# Varying a minibinder against a FAS1-like dehydratase domain

The target, a FAS1-like dehydratase domain-containing protein from Actinomycetota: MTGGNVALTELKGQDLGTQSVVIESGPVRVFAQALKSDDAVYQAPNAPVPPTFPFVMPYWGSMGVGGAAGLPIDKLRGPGRAILHGEQEFEYHRWPKVGDVLKGHGVIIDVYEKEKSNGGKLEFYVTKTDWTDSVTSEAVCSVIFTLVINVRPPKD

The starting 71-residue minibinder: MSDDEITRYADNILAGLAWLTGNDIASATWELDGDIITFRVYFEDGGTRARATYDPAKRKLHIRFEYDADR

The two are predicted to dock like this:
Amino acid sequence: MTGGNVALTELKGQDLGTQSVVIESGPVRVFAQALKSDDAVYQAPNAPVPPTFPFVMPYWGSMGVGGAAGLPIDKLRGPGRAILHGEQEFEYHRWPKVGDVLKGHGVIIDVYEKEKSNGGKLEFYVTKTDWTDSVTSEAVCSVIFTLVINVRPPKD
Amino acid sequence: MSDDEITRYADNILAGLAWLTGNDIASATWELDGDIITFRVYFEDGGTRARATYDPAKRKLHIRFEYDADR
């Protein structure tokens, strides 16, 4: 009896909450260092964020929200279930920079699965986080993240 | 954008992909197709790849990871 867990699709539409982030020079420099970048642009007082930084902004937020975009990873992992990065999409209405105070709002926008010919399956959990300027309410950027779980076929 | 900016952006995107996956990059190429920057990335684990595009007109970065079925 293989196949998807239908109960997981009930996560679609789930509100992942809101948070506030102040983009500070320390986190930006740490992220740039982890990228092994010595680009001087990231040393400036109002440095722009590196291109993938919005994915990790929640770790520096007001509540310190962890996990992949707020997905309940502890409920998704398990034996025979490998967690993989599927897709990421970043859209910039303006480029975030050190000094910005942003408000982020996350939602699970889709949950689906695909059967594999070997009896296993792939589960897809898609989130979207919209970041807005806390002062002007201007849209700043959005992050769409797809988590993939590779479910191994049952062993006979 | 200028050639120097394109190169800097590409290098930062490639480094970000390594950081996001926890994998070191084994090889990578990027090229321009018109104004769109396209990346092909192979990771040191031998079974992970990424394809990415950056469209500066839409200010959109899209990254898709691909994995071997056995790994």
């Amino acid at each position: 009896m293989t196949g998807g867990n239908v109960a997981l699709t009930e996560l679609k539409g789930q509100d992942l909450g809101t948070q506030s982030v102040v983009i500070e020079s320390g986190p930006v420099r740490v992220f740039a260092q982890a990228l092994k970048s010595d680009d001087a642009v990231y040393q400036a007082p109002n440095a722009p964020v590196p291109p993938t930084f919005p994915f990790v902004m929640p770790y520096w937020g007001s509540m310190g929200v962890g996990g992949a975009a707020g997905l309940p990873i502890d409920k998704l992992r398990g034996p025979g279930r490998a967690i993989l990065h599927g897709e990421q999409e970043f859209e910039y209405h303006r480029w975030p920079k050190v000094g910005d105070v942003l408000k982020g709002h996350g939602v699970i926008i889709d949950v689906y699965e695909k059967e594999k010919s070997n009896g296993g399956k792939l589960e897809f959990y898609v989130t979207k986080t919209d970041w807005t300027d806390s002062v002007t309410s201007e849209a700043v950027c959005s992050v769409i993240f797809t988590l993939v779980i590779n479910v191994r076929p049952p062993k006979d | 954008m200028s050639d120097d900016e394109i190169t800097r952006y590409a290098d930062n995107i490639l480094a970000g992909l390594a950081w996001l996956t926890g994998n070191d990059i084994a090889s990578a190429t990027w090229e321009l197709d018109g104004d769109i920057i396209t990346f092909r990335v192979y990771f040191e684990d031998g079974g992970t790849r990424a394809r990415a595009t950056y469209d500066p007109a839409k200010r959109k970065l899209h990254i898709r990871f691909e994995y071997d079925a056995d790994r």

The site has two parts. Binder strand 4 pairs, backbone to backbone, with the target strand running from Leu84 to Tyr92, which presents the acidic Glu87, Glu89 and Glu91. Alongside it, binder helix 1 covers a largely hydrophobic target patch including Phe31, Leu35, Pro51 and Phe55, with Ser37, Asp39 and Tyr42 as its polar rim. All structures and binding changes here are computed, not measured.

## 1. p.Ala15Lys + p.Asp70Leu

In the p.Ala15Lys + p.Asp70Leu variant, predicted binding is stronger than in the starting design. Binder Ala15 meets only target Leu35, whereas lysine also lies along Lys36 and Ser37 and hydrogen-bonds to the Lys36 backbone. Binder Asp70 has no lasting partner, but leucine settles against target Leu84, Leu122 and Asn150. Binder Asn12 also gains a hydrogen bond to target Asp39. Either swap could be responsible, and both are carried forward.

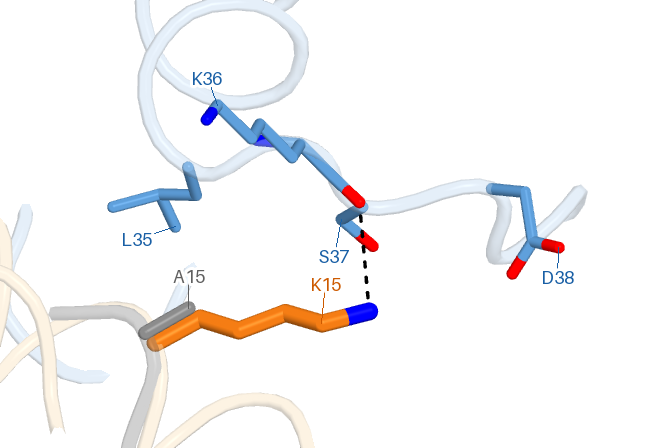
The p.Ala15Lys swap, old side chain gray and new orange, with target Leu35, Lys36, Ser37 and Asp38 in blue. Throughout, dashed lines are the polar contacts of just the one model drawn; the text counts only contacts that most of the models share.

## 2. p.Tyr67Ser

Introduced into the best design so far, p.Tyr67Ser produces a predicted loss in binding. The tyrosine rests against target Leu84 and His85 and hydrogen-bonds to the His85 backbone, while serine only grazes Leu84. Binder Ala69 gains a backbone hydrogen bond to target Lys116, apparently too little to compensate. Tyr67 stays.

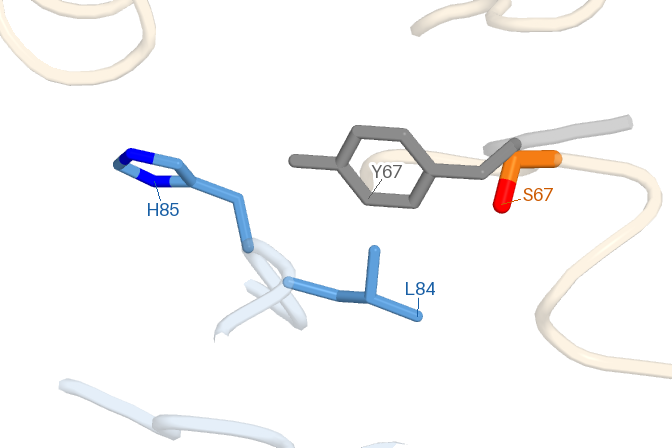
The p.Tyr67Ser swap beside target Leu84 and His85.

## 3. p.Thr7Ala

With p.Thr7Ala, modelled binding holds steady. Neither side chain engages the target from this helix 1 position, so the hydroxyl seems dispensable. The swap is not kept.

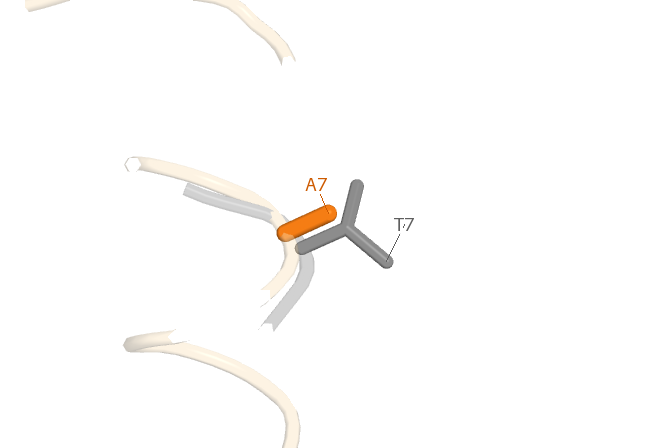
The p.Thr7Ala swap, with no target residue near enough to draw.

## 4. p.Asn12His

The p.Asn12His variant is predicted to bind about as strongly as the best design so far. Binder Asn12 hydrogen-bonds to target Ser37, Asp39 and Tyr42 and touches Pro51. Histidine retains only the Ser37 bond and contact with Tyr42. The contacts do not explain why this thinner network costs nothing apparent. Asn12 stays.

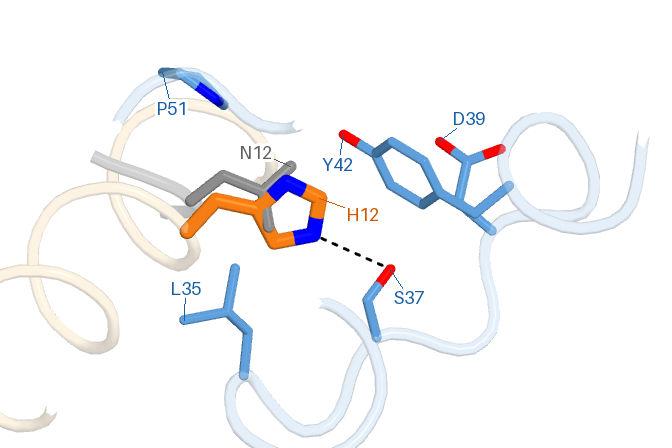
The p.Asn12His swap among target Leu35, Ser37, Asp39, Tyr42 and Pro51.

## 5. p.Tyr67Ile

Making the p.Tyr67Ile swap brings a loss in computed binding. Isoleucine keeps target Leu84 but gives up both the packing and the hydrogen bond at His85. As with serine, binder Leu70 also loses target Asn150. Hydrophobicity alone thus seems insufficient, and tyrosine, with its long ring and hydroxyl, is retained.

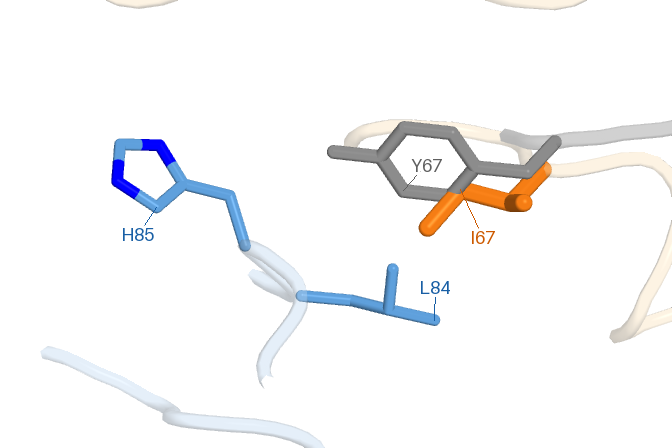
The p.Tyr67Ile swap beside target Leu84 and His85.

## 6. p.Lys58Val

After p.Lys58Val, binding stays level in the model. Both residues merely brush target Glu91 and Tyr92 from a binder loop, suggesting that the lysine's charge contributes little despite the nearby acid. The swap is set aside.

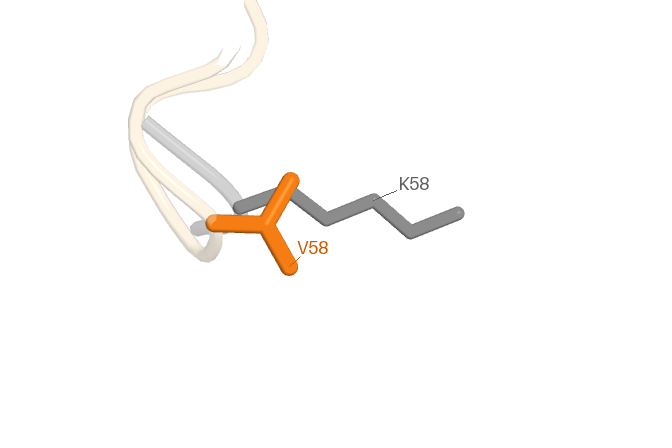
The p.Lys58Val swap, with no target residue within drawing range.

## 7. p.His62Asp

In the p.His62Asp variant, predicted binding is weaker than in the best design so far. Binder His62 hydrogen-bonds to target Glu87. Aspartate loses that bond and sets a negative charge against target Glu89, so repulsion from this acidic strand probably adds to the cost. His62 stays.

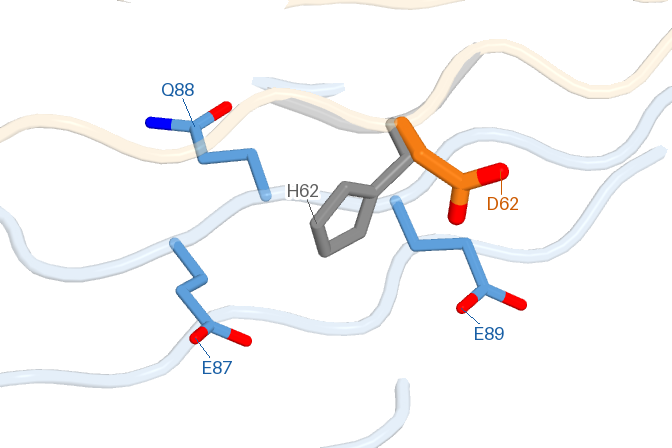
The p.His62Asp swap opposite target Glu87, Gln88 and Glu89.

## 8. p.Lys60Asn

Introducing p.Lys60Asn produces no net change in predicted binding. Binder Lys60 lies against target Glu89 and Glu91, forming a salt bridge with the former. Asparagine hydrogen-bonds to Glu89 instead, so a neutral polar partner appears adequate. The design keeps Lys60.

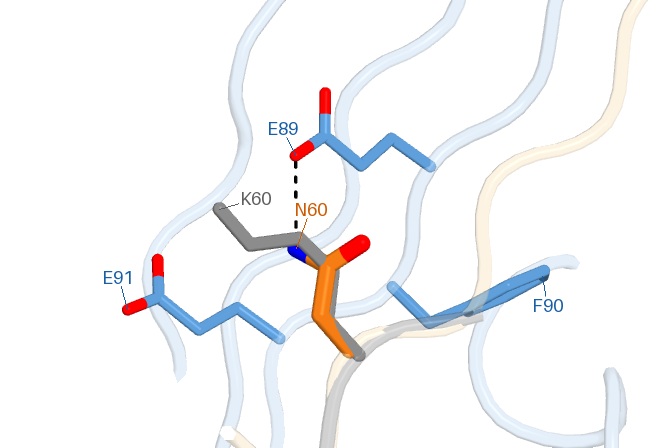
The p.Lys60Asn swap opposite target Glu89, Phe90 and Glu91.

## 9. p.Leu17Ile

With p.Leu17Ile, modelled binding rises. Binder Leu17 has no persistent contact with the target, and isoleucine only skims Thr52. However, the neighbouring binder Gly16 gains a backbone hydrogen bond to target Thr52, and binder Ile63 now leans on target Gln88. The β-branched side chain may act indirectly, adjusting how helix 1 sits. The swap is carried forward.

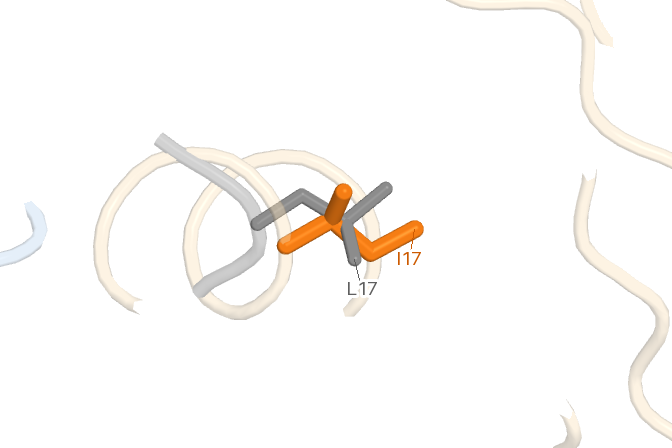
The p.Leu17Ile swap, with no target residue close enough to show.

## 10. p.Tyr9Leu

The p.Tyr9Leu variant is predicted to bind more strongly than the best design so far. Binder Tyr9 lies against target Trp95, whereas leucine makes only glancing contact with target Pro51. A smaller side chain might let the helix seat more comfortably, but the contacts do not account for the gain. Leu9 is kept.

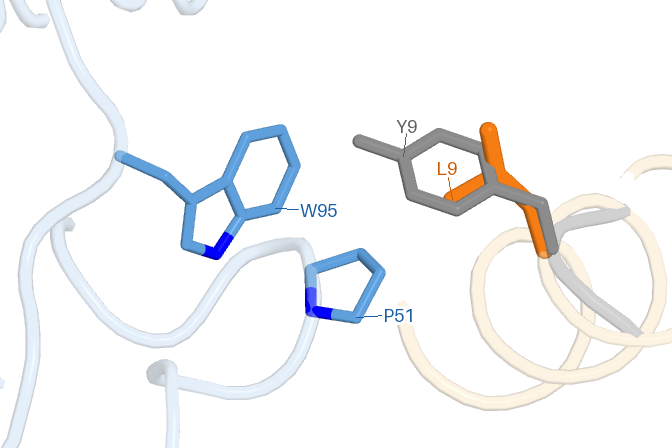
The p.Tyr9Leu swap near target Pro51 and Trp95.

## 11. p.Lys60Arg

Placed in the best design so far, p.Lys60Arg leaves computed binding essentially unchanged. Arginine reproduces the lysine's packing and salt bridge with target Glu89. Together with the asparagine result, this suggests that various hydrogen-bond donors serve here. Lys60 stays.

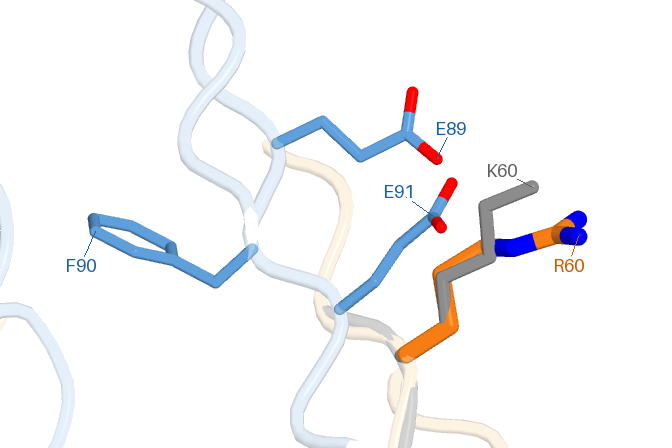
The p.Lys60Arg swap opposite target Glu89, Phe90 and Glu91.

## 12. p.Asp11Asn

With p.Asp11Asn, predicted binding holds steady. Neither residue keeps a partner on the target, so this charge on helix 1 seems unimportant to the interface. The swap is not retained.

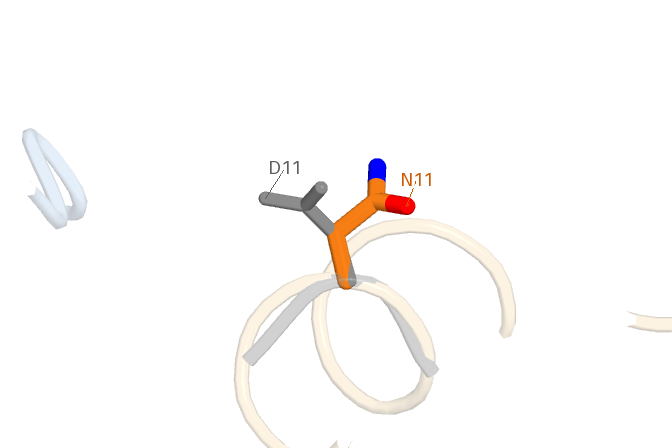
The p.Asp11Asn swap, with no target residue near enough to draw.

## 13. p.Ile63Leu

In the p.Ile63Leu variant, modelled binding is weaker than in the best design so far. Both isomers pair with the backbone of target Gln88 and rest against that residue. The differences lie elsewhere: binder Leu20 loses Gln88, and binder Lys60 gains contact with target Glu91 but loses its Glu89 salt bridge. Isoleucine's β-branching, well suited to strands, may help keep these neighbours positioned. Ile63 stays.

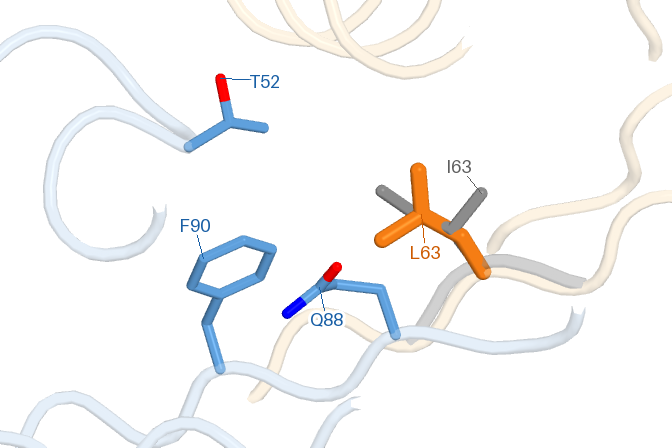
The p.Ile63Leu swap among target Thr52, Gln88 and Phe90.

## 14. p.Pro56Leu

Introducing p.Pro56Leu produces a gain in predicted binding. Neither residue engages the target from this loop, but a salt bridge appears between binder Asp24 and target Lys36. Releasing proline's backbone constraint may let the binder settle differently, though that link is uncertain. The swap is carried forward.

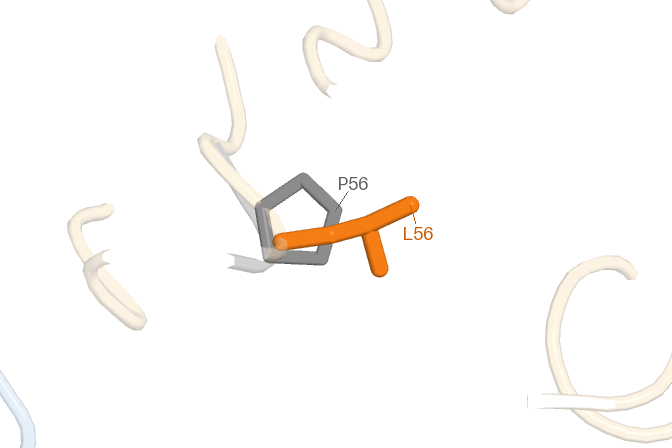
The p.Pro56Leu swap, with no target residue within drawing range.

## 15. p.Glu31Val

After p.Glu31Val, computed binding stays level. Valine generally suits a strand, but this position on binder strand 1 makes no sustained contact with the target in either form. The binder keeps Glu31.

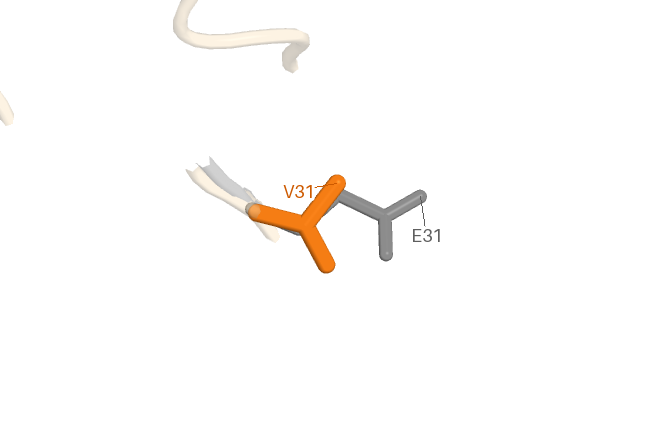
The p.Glu31Val swap, with no target residue close enough to show.

## 16. p.Asp11Asn

Now on the Leu56 background, the p.Asp11Asn variant is again predicted to bind about as well as the best design so far. Binder position 11 still has no target partner. The salt bridge from binder Asp24 to target Lys36 disappears without evident cost, which cautions against crediting it for the Leu56 gain. Asp11 stays.

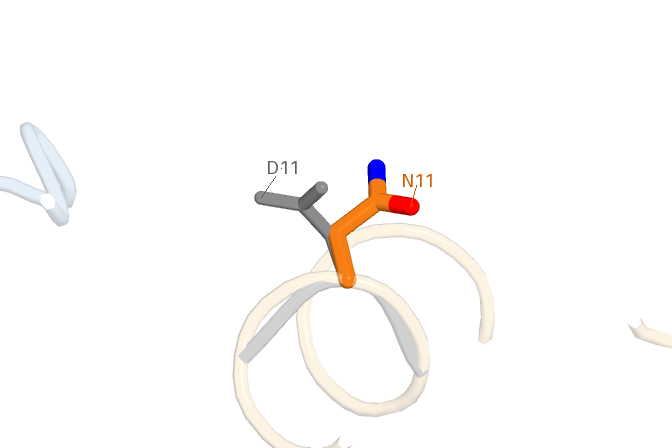
The p.Asp11Asn swap, again with no target residue near enough to draw.

## 17. p.Phe65Ala

Introduced into the best design so far, p.Phe65Ala produces a predicted loss in binding. Backbone pairing with target Gly86 survives, but the ring's contact with His85 is gone. Binder Leu20 trades target His85 for Phe90, binder Ile63 loses its packing against target Gln88, and binder Lys15 loses its hydrogen bond to target Lys36. The ring plausibly braces both helix and strand, and Phe65 stays.

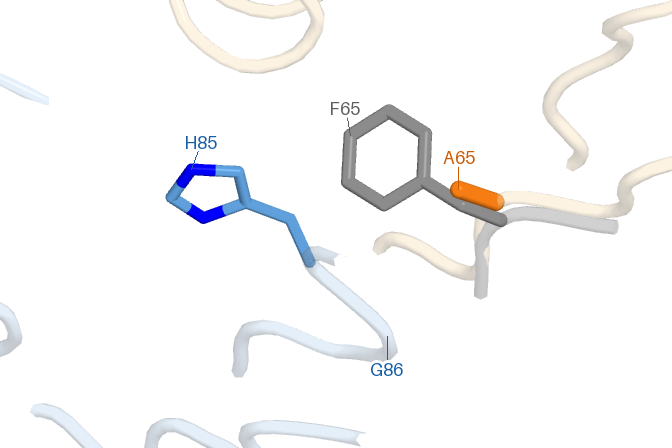
The p.Phe65Ala swap beside target His85 and Gly86.

## The resulting design

The best design overall carries p.Tyr9Leu + p.Ala15Lys + p.Leu17Ile + p.Pro56Leu + p.Asp70Leu. Its interface is modelled with confidence, and its predicted binding is far better than that of the start.

Its sequence: MSDDEITRLADNILKGIAWLTGNDIASATWELDGDIITFRVYFEDGGTRARATYDLAKRKLHIRFEYDALR

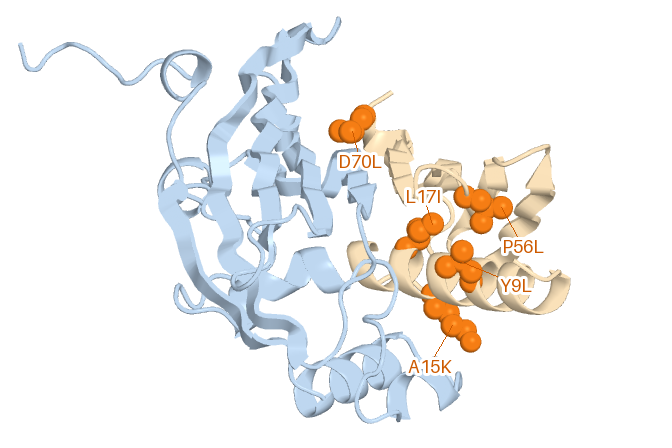
The final complex, target pale blue and binder pale orange, with side chains that differ from the start as orange spheres.

## What this target wants

The predictions favour a binder strand whose backbone at positions 59, 61, 63 and 65 pairs with target Tyr92, Phe90, Gln88 and Gly86. Along it they prefer β-branched Ile63, and aromatic Phe65 and Tyr67 against target His85. Facing the target glutamates, they favour hydrogen-bond donors: histidine at 62, and lysine, arginine or asparagine at 60.

On binder helix 1, Ile13, Trp19 and Leu20 cover the hydrophobic patch and Arg8 pairs with target Asp39, though none is varied here. Asparagine or histidine at 12 serves the polar rim. Binder Lys15 and Leu70 are favoured as a pair that extends the interface, while Leu9, Ile17 and Leu56 seem to help indirectly. The swaps at binder positions 7, 11, 31 and 58 make little predicted difference.

The predictions argue against an acid at binder position 62, leucine at 63, and removing the ring at 65 or 67.